Student: The target is a DUF2807 domain-containing protein.

Target sequence: MMLKKGLLLTFILLLSTTLQAQKKERIKGNKSVTTQETPISSFNKILVGENFFIDIIEGESASVFIEADDNLHDVIKFNVADSVLTFKTTKKITSSKKLSIKVIYTKALKEIETIDDGEISSLTSVDLEGVSVKSSGTSKVFLNVKSQNFSLISSGRSKVKLNVTSNETKFELNDNSKLDALINADRMHIDLYNRSDAKVRGNLDKLKVRAGNSSNIVAKELVSINCEVLSEDNSDVAVNVTEELFIDVTGNGEVYIYNEPKITLNKFANTAKLHKKEI

Starting minibinder: DDDLEELLNAEIVSEEEERVDGKIIRYLRVKAKDENGKEYFEDLKQIEEEDENGKINWTLGLLPAKKQ

Nothing here is measured in a lab: the structures and the effect of each change are computational predictions. What does L62->P do in the binder's fourth strand?

Tutor: Computed binding goes down sharply. Binder L62 rests against target F268, A269 and N270 and forms a backbone hydrogen bond with A272. Proline loses that bond and touches only N270 and T271, while binder L8 also leaves F268. Losing hydrophobic cover on this aromatic ring is a likely cause.

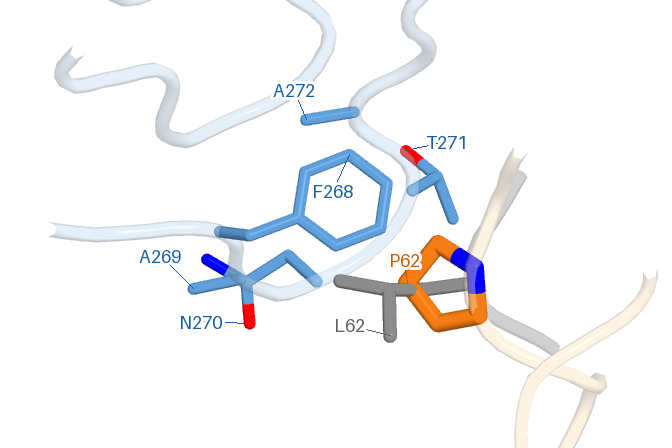
L62->P near target F268 through A272, with the old side chain gray, the new one orange and target residues blue. In every panel, a dashed line is a polar contact in that particular model; the description keeps to bonds found in a majority of the models.

Student: What about L60->F, in the same strand?

Tutor: It is predicted to impair binding severely. Binder L60 lies against target F268 and pairs its backbone with L274. The mutant cannot be placed reliably on the target, so its contacts are unknown. Phenylalanine is hydrophobic too, but perhaps its larger, flat side chain fits poorly here.

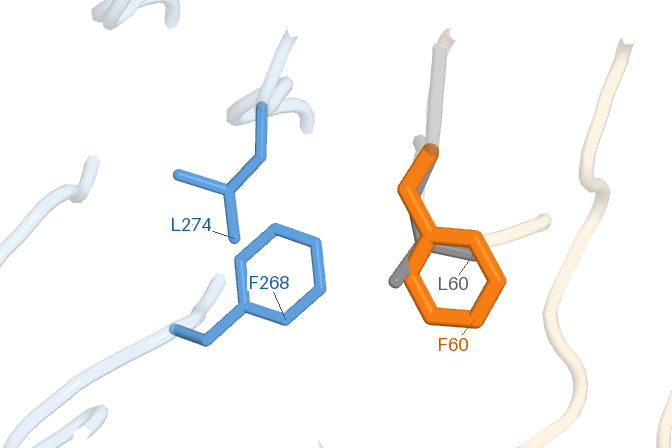
L60->F beside target F268 and L274.

Student: And W58->Q, also in that strand?

Tutor: This mutant underperforms the starting design in silico. Binder W58 lies against target L274 and K276. Glutamine keeps the backbone hydrogen bond to K276 but loses the packing. That suggests the broad tryptophan ring, which suits leucine and the carbon stem of lysine, adds something beyond strand pairing.

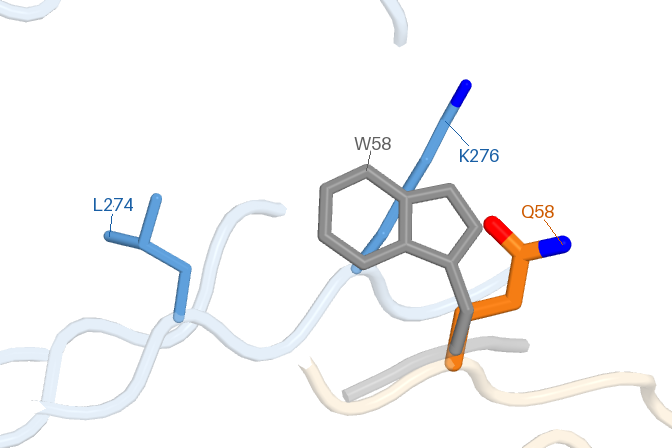
W58->Q beside target L274 and K276.

Student: How does L8->I, in a binder loop, fare together with L60->A?

Tutor: Computed binding falls steeply. Both original leucines touch target F268, and the mutant has no dependable docked arrangement. Alanine removes much of a hydrophobic side chain and isoleucine moves a branch toward the backbone. Either could disturb the fit, so neither can be blamed alone.

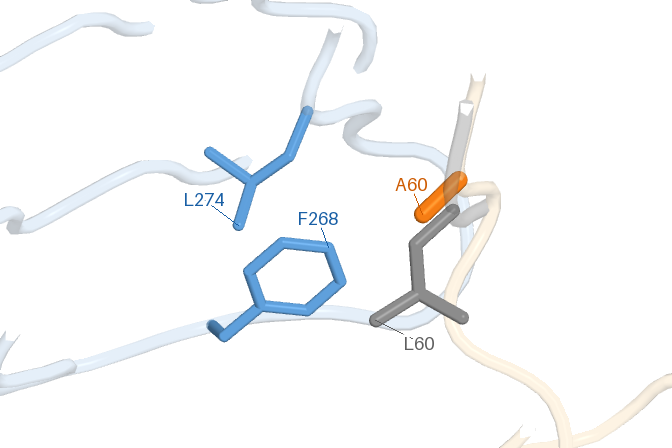
L60->A beside target F268 and L274.

Student: What happens with D1->S, at the binder's N terminus?

Tutor: It outperforms the starting design in silico and becomes the incumbent, the design that subsequent changes build on. Neither residue keeps a steady contact with the target. Elsewhere, binder L7 gains a backbone hydrogen bond with target L265 and packing against L274, while binder L8 leaves F268. The benefit seems indirect, and the contacts don't show how serine produces it.

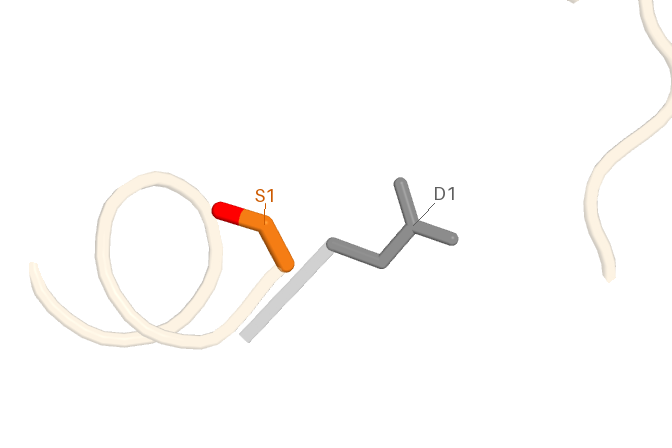
D1->S, with no target residue near enough to draw.

Student: What does L62->P do on this incumbent?

Tutor: It underperforms by a wide margin in silico. Position 62 again trades target F268 and A269 for N270 and T271, and binder L7 loses its new contacts. Here the leucine shows no A272 hydrogen bond to lose, which points toward displaced packing as the shared problem.

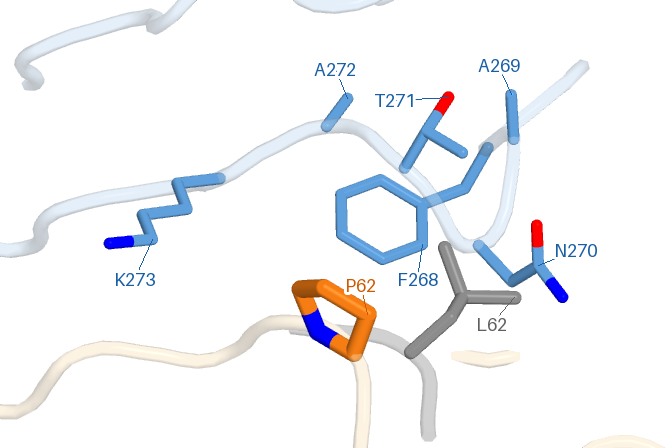
L62->P near target F268 through K273.

Student: And its neighbor, G61->T?

Tutor: Predicted binding is about the same, so the incumbent stays. Binder G61 only grazes target F268 and A272. Threonine supplies a side chain that meets target K273, but the added contact brings no evident benefit, perhaps because binder T59 loses its own contact with that lysine.

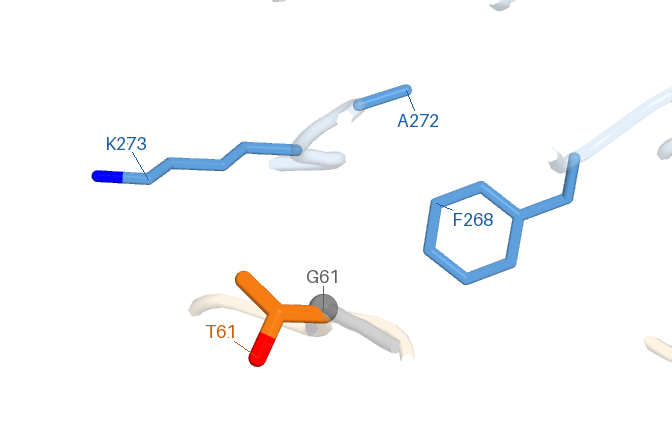
G61->T near target F268, A272 and K273.

Student: What about D2->K with L7->M, both in the binder's first helix?

Tutor: Computed binding goes up, and both changes carry forward. Position 2 has no stable target contact before or after the charge reversal. Binder M7 keeps leucine's packing against target I263 and L274 and its backbone bond with L265, though it no longer packs against L265. These contacts don't explain the gain, and the credit can't be divided between the changes.

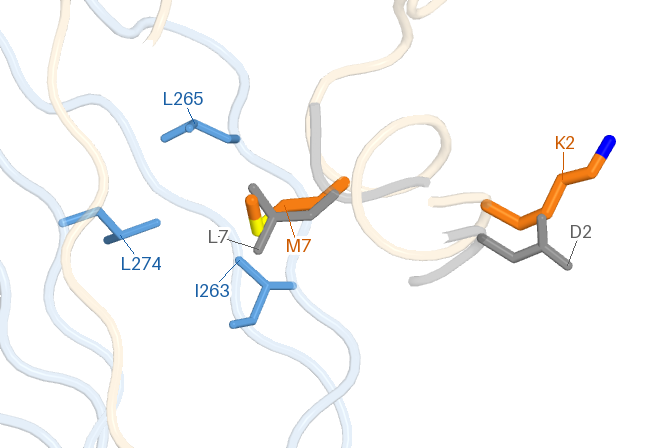
L7->M and D2->K, with target I263, L265 and L274.

Student: How does E42->L fare, in the binder's third strand?

Tutor: It is predicted to improve binding, making this mutant the incumbent. Glutamate has no lasting target contact, whereas leucine reaches target F268, plausibly extending the hydrophobic cluster around that ring. The binder's N-terminal region also shifts. M7 switches its backbone bond from target L265 to I263 and trades packing against L274 for K276, while binder L8 gains I263 and W58 leaves L274. Both the new leucine contact and the rearrangement may contribute.

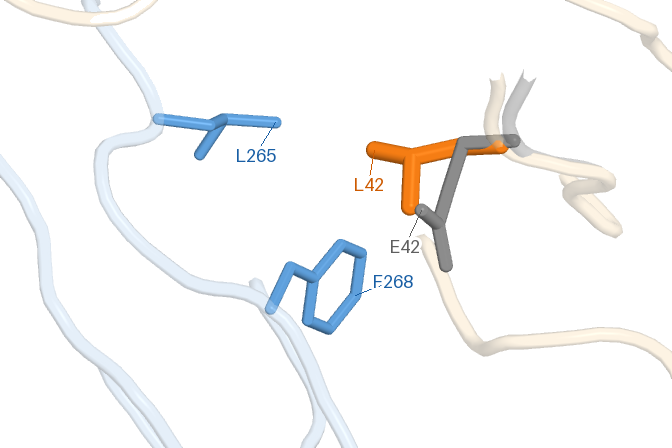
E42->L near target L265 and F268, with the old binder laid onto the new pose.

Student: Back in the fourth strand, what does T59->Y do?

Tutor: The mutant underperforms the incumbent in silico. Both side chains touch target K273 and H275, but only threonine hydrogen-bonds to H275. Tyrosine carries its hydroxyl much farther from the backbone, probably too far for that bond. Binder N9 also loses its backbone bond with target I263 and its contact with T264, and a gained contact between binder L62 and target N270 apparently doesn't compensate.

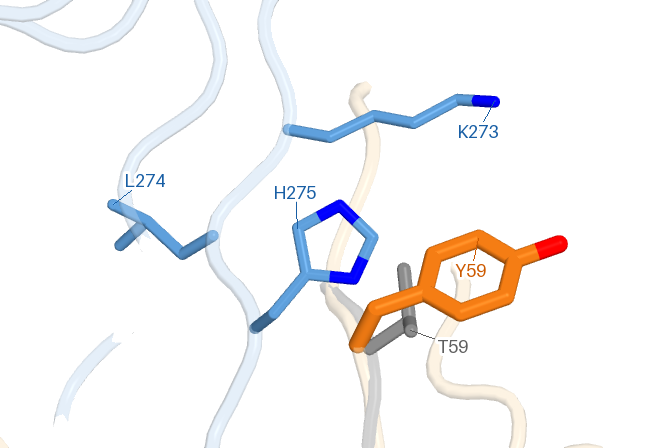
T59->Y beside target K273, L274 and H275.

Student: And L62->P on the present incumbent?

Tutor: This time computed binding holds about level, and leucine stays. Proline now keeps the contacts with target F268 and A269. Elsewhere, binder K2 and N9 gain hydrogen bonds to target E260 and T264, while some contacts with E278 and I279 disappear. The comparison suggests that proline is costly when it loses the F268 and A269 packing, and that this depends on the rest of the binder.

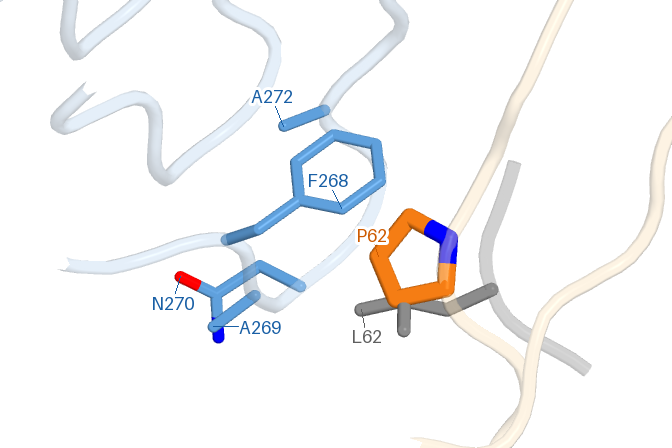
L62->P near target F268, A269, N270 and A272.

Student: What does G61->T do in this background?

Tutor: It makes no appreciable difference in silico and isn't kept. Threonine again replaces glycine's glancing contacts at target F268 and A272 with packing against K273. Binder T59 loses nothing this time, so extra contact with that lysine seems to be worth little in itself.

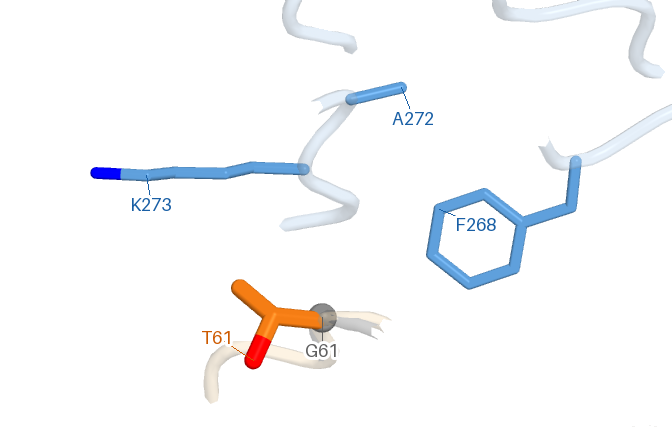
G61->T beside target F268, A272 and K273.

Student: What about Y40->F, in the third strand?

Tutor: The mutant roughly ties the incumbent in silico, so tyrosine remains. Binder Y40 hydrogen-bonds to the backbone of target L265. Phenylalanine lacks the hydroxyl and leans against L265 instead, while binder N9 gains a hydrogen bond to target T264. These gains may offset the lost bond.

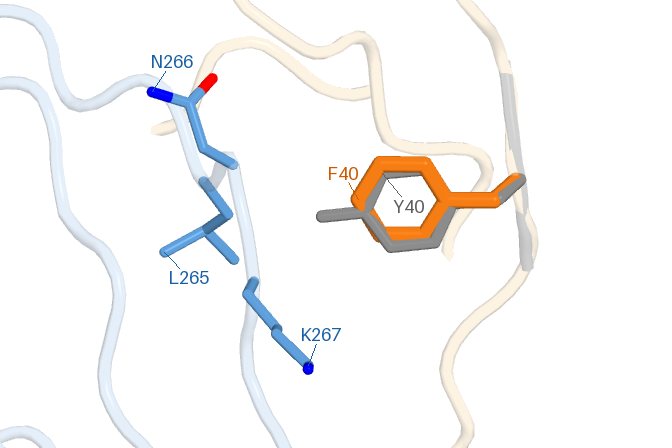
Y40->F near target L265, N266 and K267.

Student: And E35->R, a charge reversal in a binder loop?

Tutor: Predicted binding hardly moves, and the incumbent stands. Arginine keeps the packing against target F246 and N266 and the backbone bond to N266, and adds a salt bridge with E228. However, glutamate's other hydrogen bond to N266 goes, as does the packing of binder D34 against N266 and binder K55 against I279. The exchange appears to be about even.

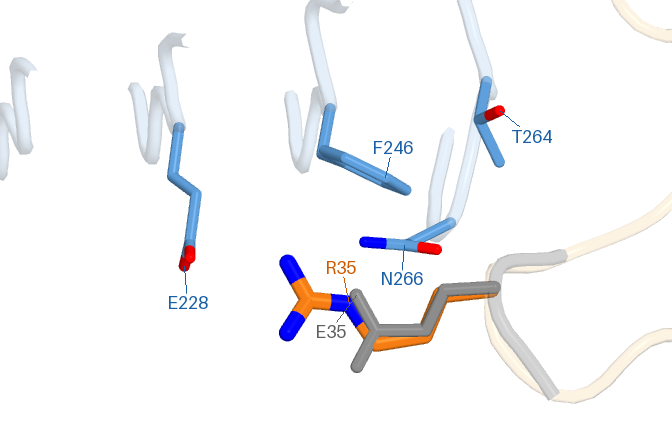
E35->R near target E228, F246, T264 and N266.

Student: How does N57->R fare, in the fourth strand?

Tutor: It leaves computed binding essentially unchanged and is not adopted. Binder N57 touches target K277 and hydrogen-bonds to the backbone of E278. Arginine gives those up and puts a positive charge near K277, and binder K55 and I56 lose contacts with the target's last residues. Perhaps new contacts from binder N9 to target T264 and from W58 to L274 compensate, or this end of the interface is forgiving.

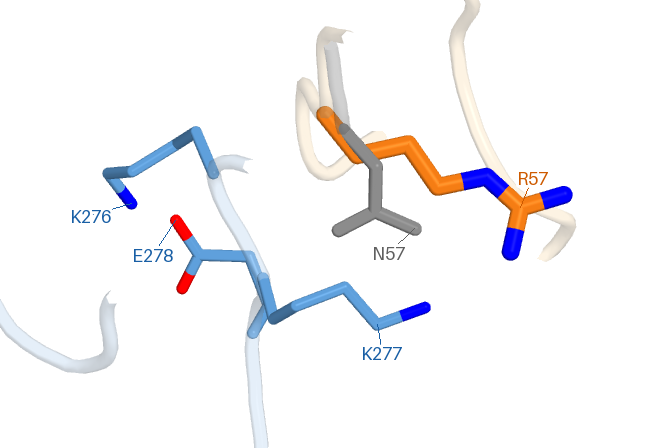
N57->R beside target K276, K277 and E278.

Student: What happens with L42->F and I56->Q together, in the third and fourth strands?

Tutor: The pair is predicted to impair binding. Binder Q56 keeps the backbone bond to target E278, and F42 touches L265 as well as F268. Binder W58 regains target L274, but N9 loses its backbone bond with I263 and its contact with T264. The bulkier ring might disturb that neighboring pairing, though the glutamine could also be responsible.

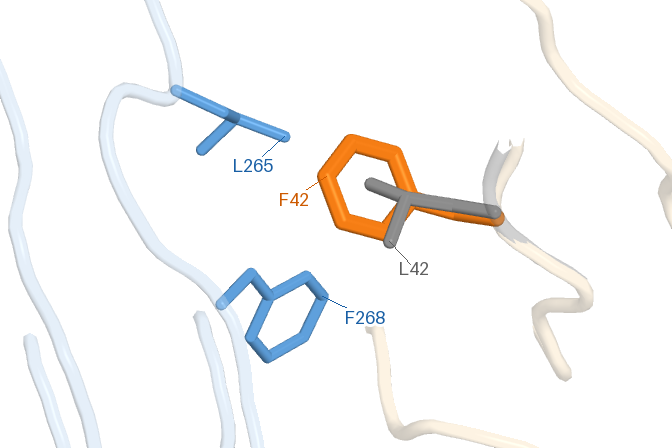
L42->F beside target L265 and F268.

Student: And E5->Y, in the first helix?

Tutor: Computed binding goes far down. Binder E5 only brushes target K262, and tyrosine finds no steady partner. Yet binder M7 shifts its backbone bond from target I263 back to L265 and trades K276 for L274, while L8 loses I263 and W58 regains L274. This undoes the rearrangement seen with E42->L and may account for part of the loss, though why tyrosine triggers it is unclear.

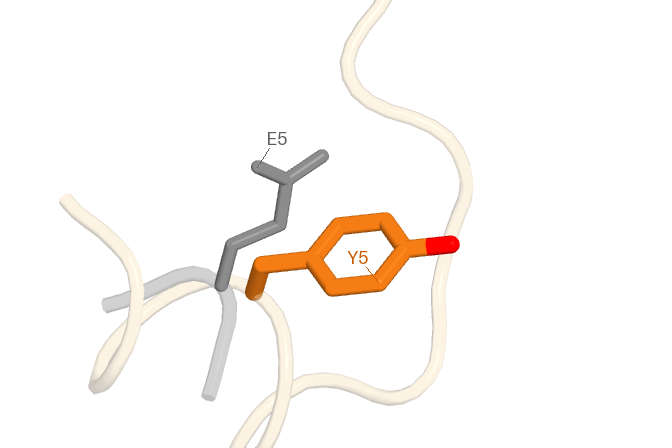
E5->Y, with the old binder laid onto the new pose and no target residue near enough to draw.

Student: Which design comes out best overall?

Tutor: The incumbent carrying D1->S, D2->K, L7->M and E42->L. It far outperforms the starting design in silico, and its interface is predicted with confidence.

Final sequence: SKDLEEMLNAEIVSEEEERVDGKIIRYLRVKAKDENGKEYFLDLKQIEEEDENGKINWTLGLLPAKKQ

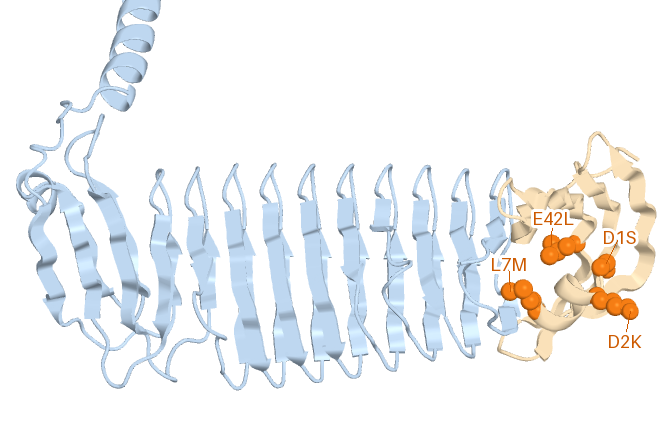
The whole final complex, with the target pale blue, the binder pale orange and side chains that differ from the start as orange spheres.

Student: So what does this target want from a binder?

Tutor: The predictions favor backbone pairing supported by hydrophobic packing. Binder W58 and L60 pair with target K276 and L274, while binder M7 and N9 bond to the backbone of I263. Around target F268, they favor leucines at binder positions 42, 44, 60 and 62, although 44 is never varied. They also prefer tryptophan's broad ring at binder position 58 and threonine at 59, whose short side chain hydrogen-bonds to target H275. Near the binder's N terminus, they favor S1, the K2 and M7 combination, and keeping E5.

The changes to avoid, by these predictions, are phenylalanine at 60, glutamine at 58, tyrosine at 5 or 59, and the pairs L8->I with L60->A and L42->F with I56->Q. Proline at 62 is at best neutral. Binder positions 35, 40, 57 and 61 tolerate the changes tried without a predicted gain, so an extra contact or salt bridge seems less useful than a close fit around target F268 with the backbone pairing intact.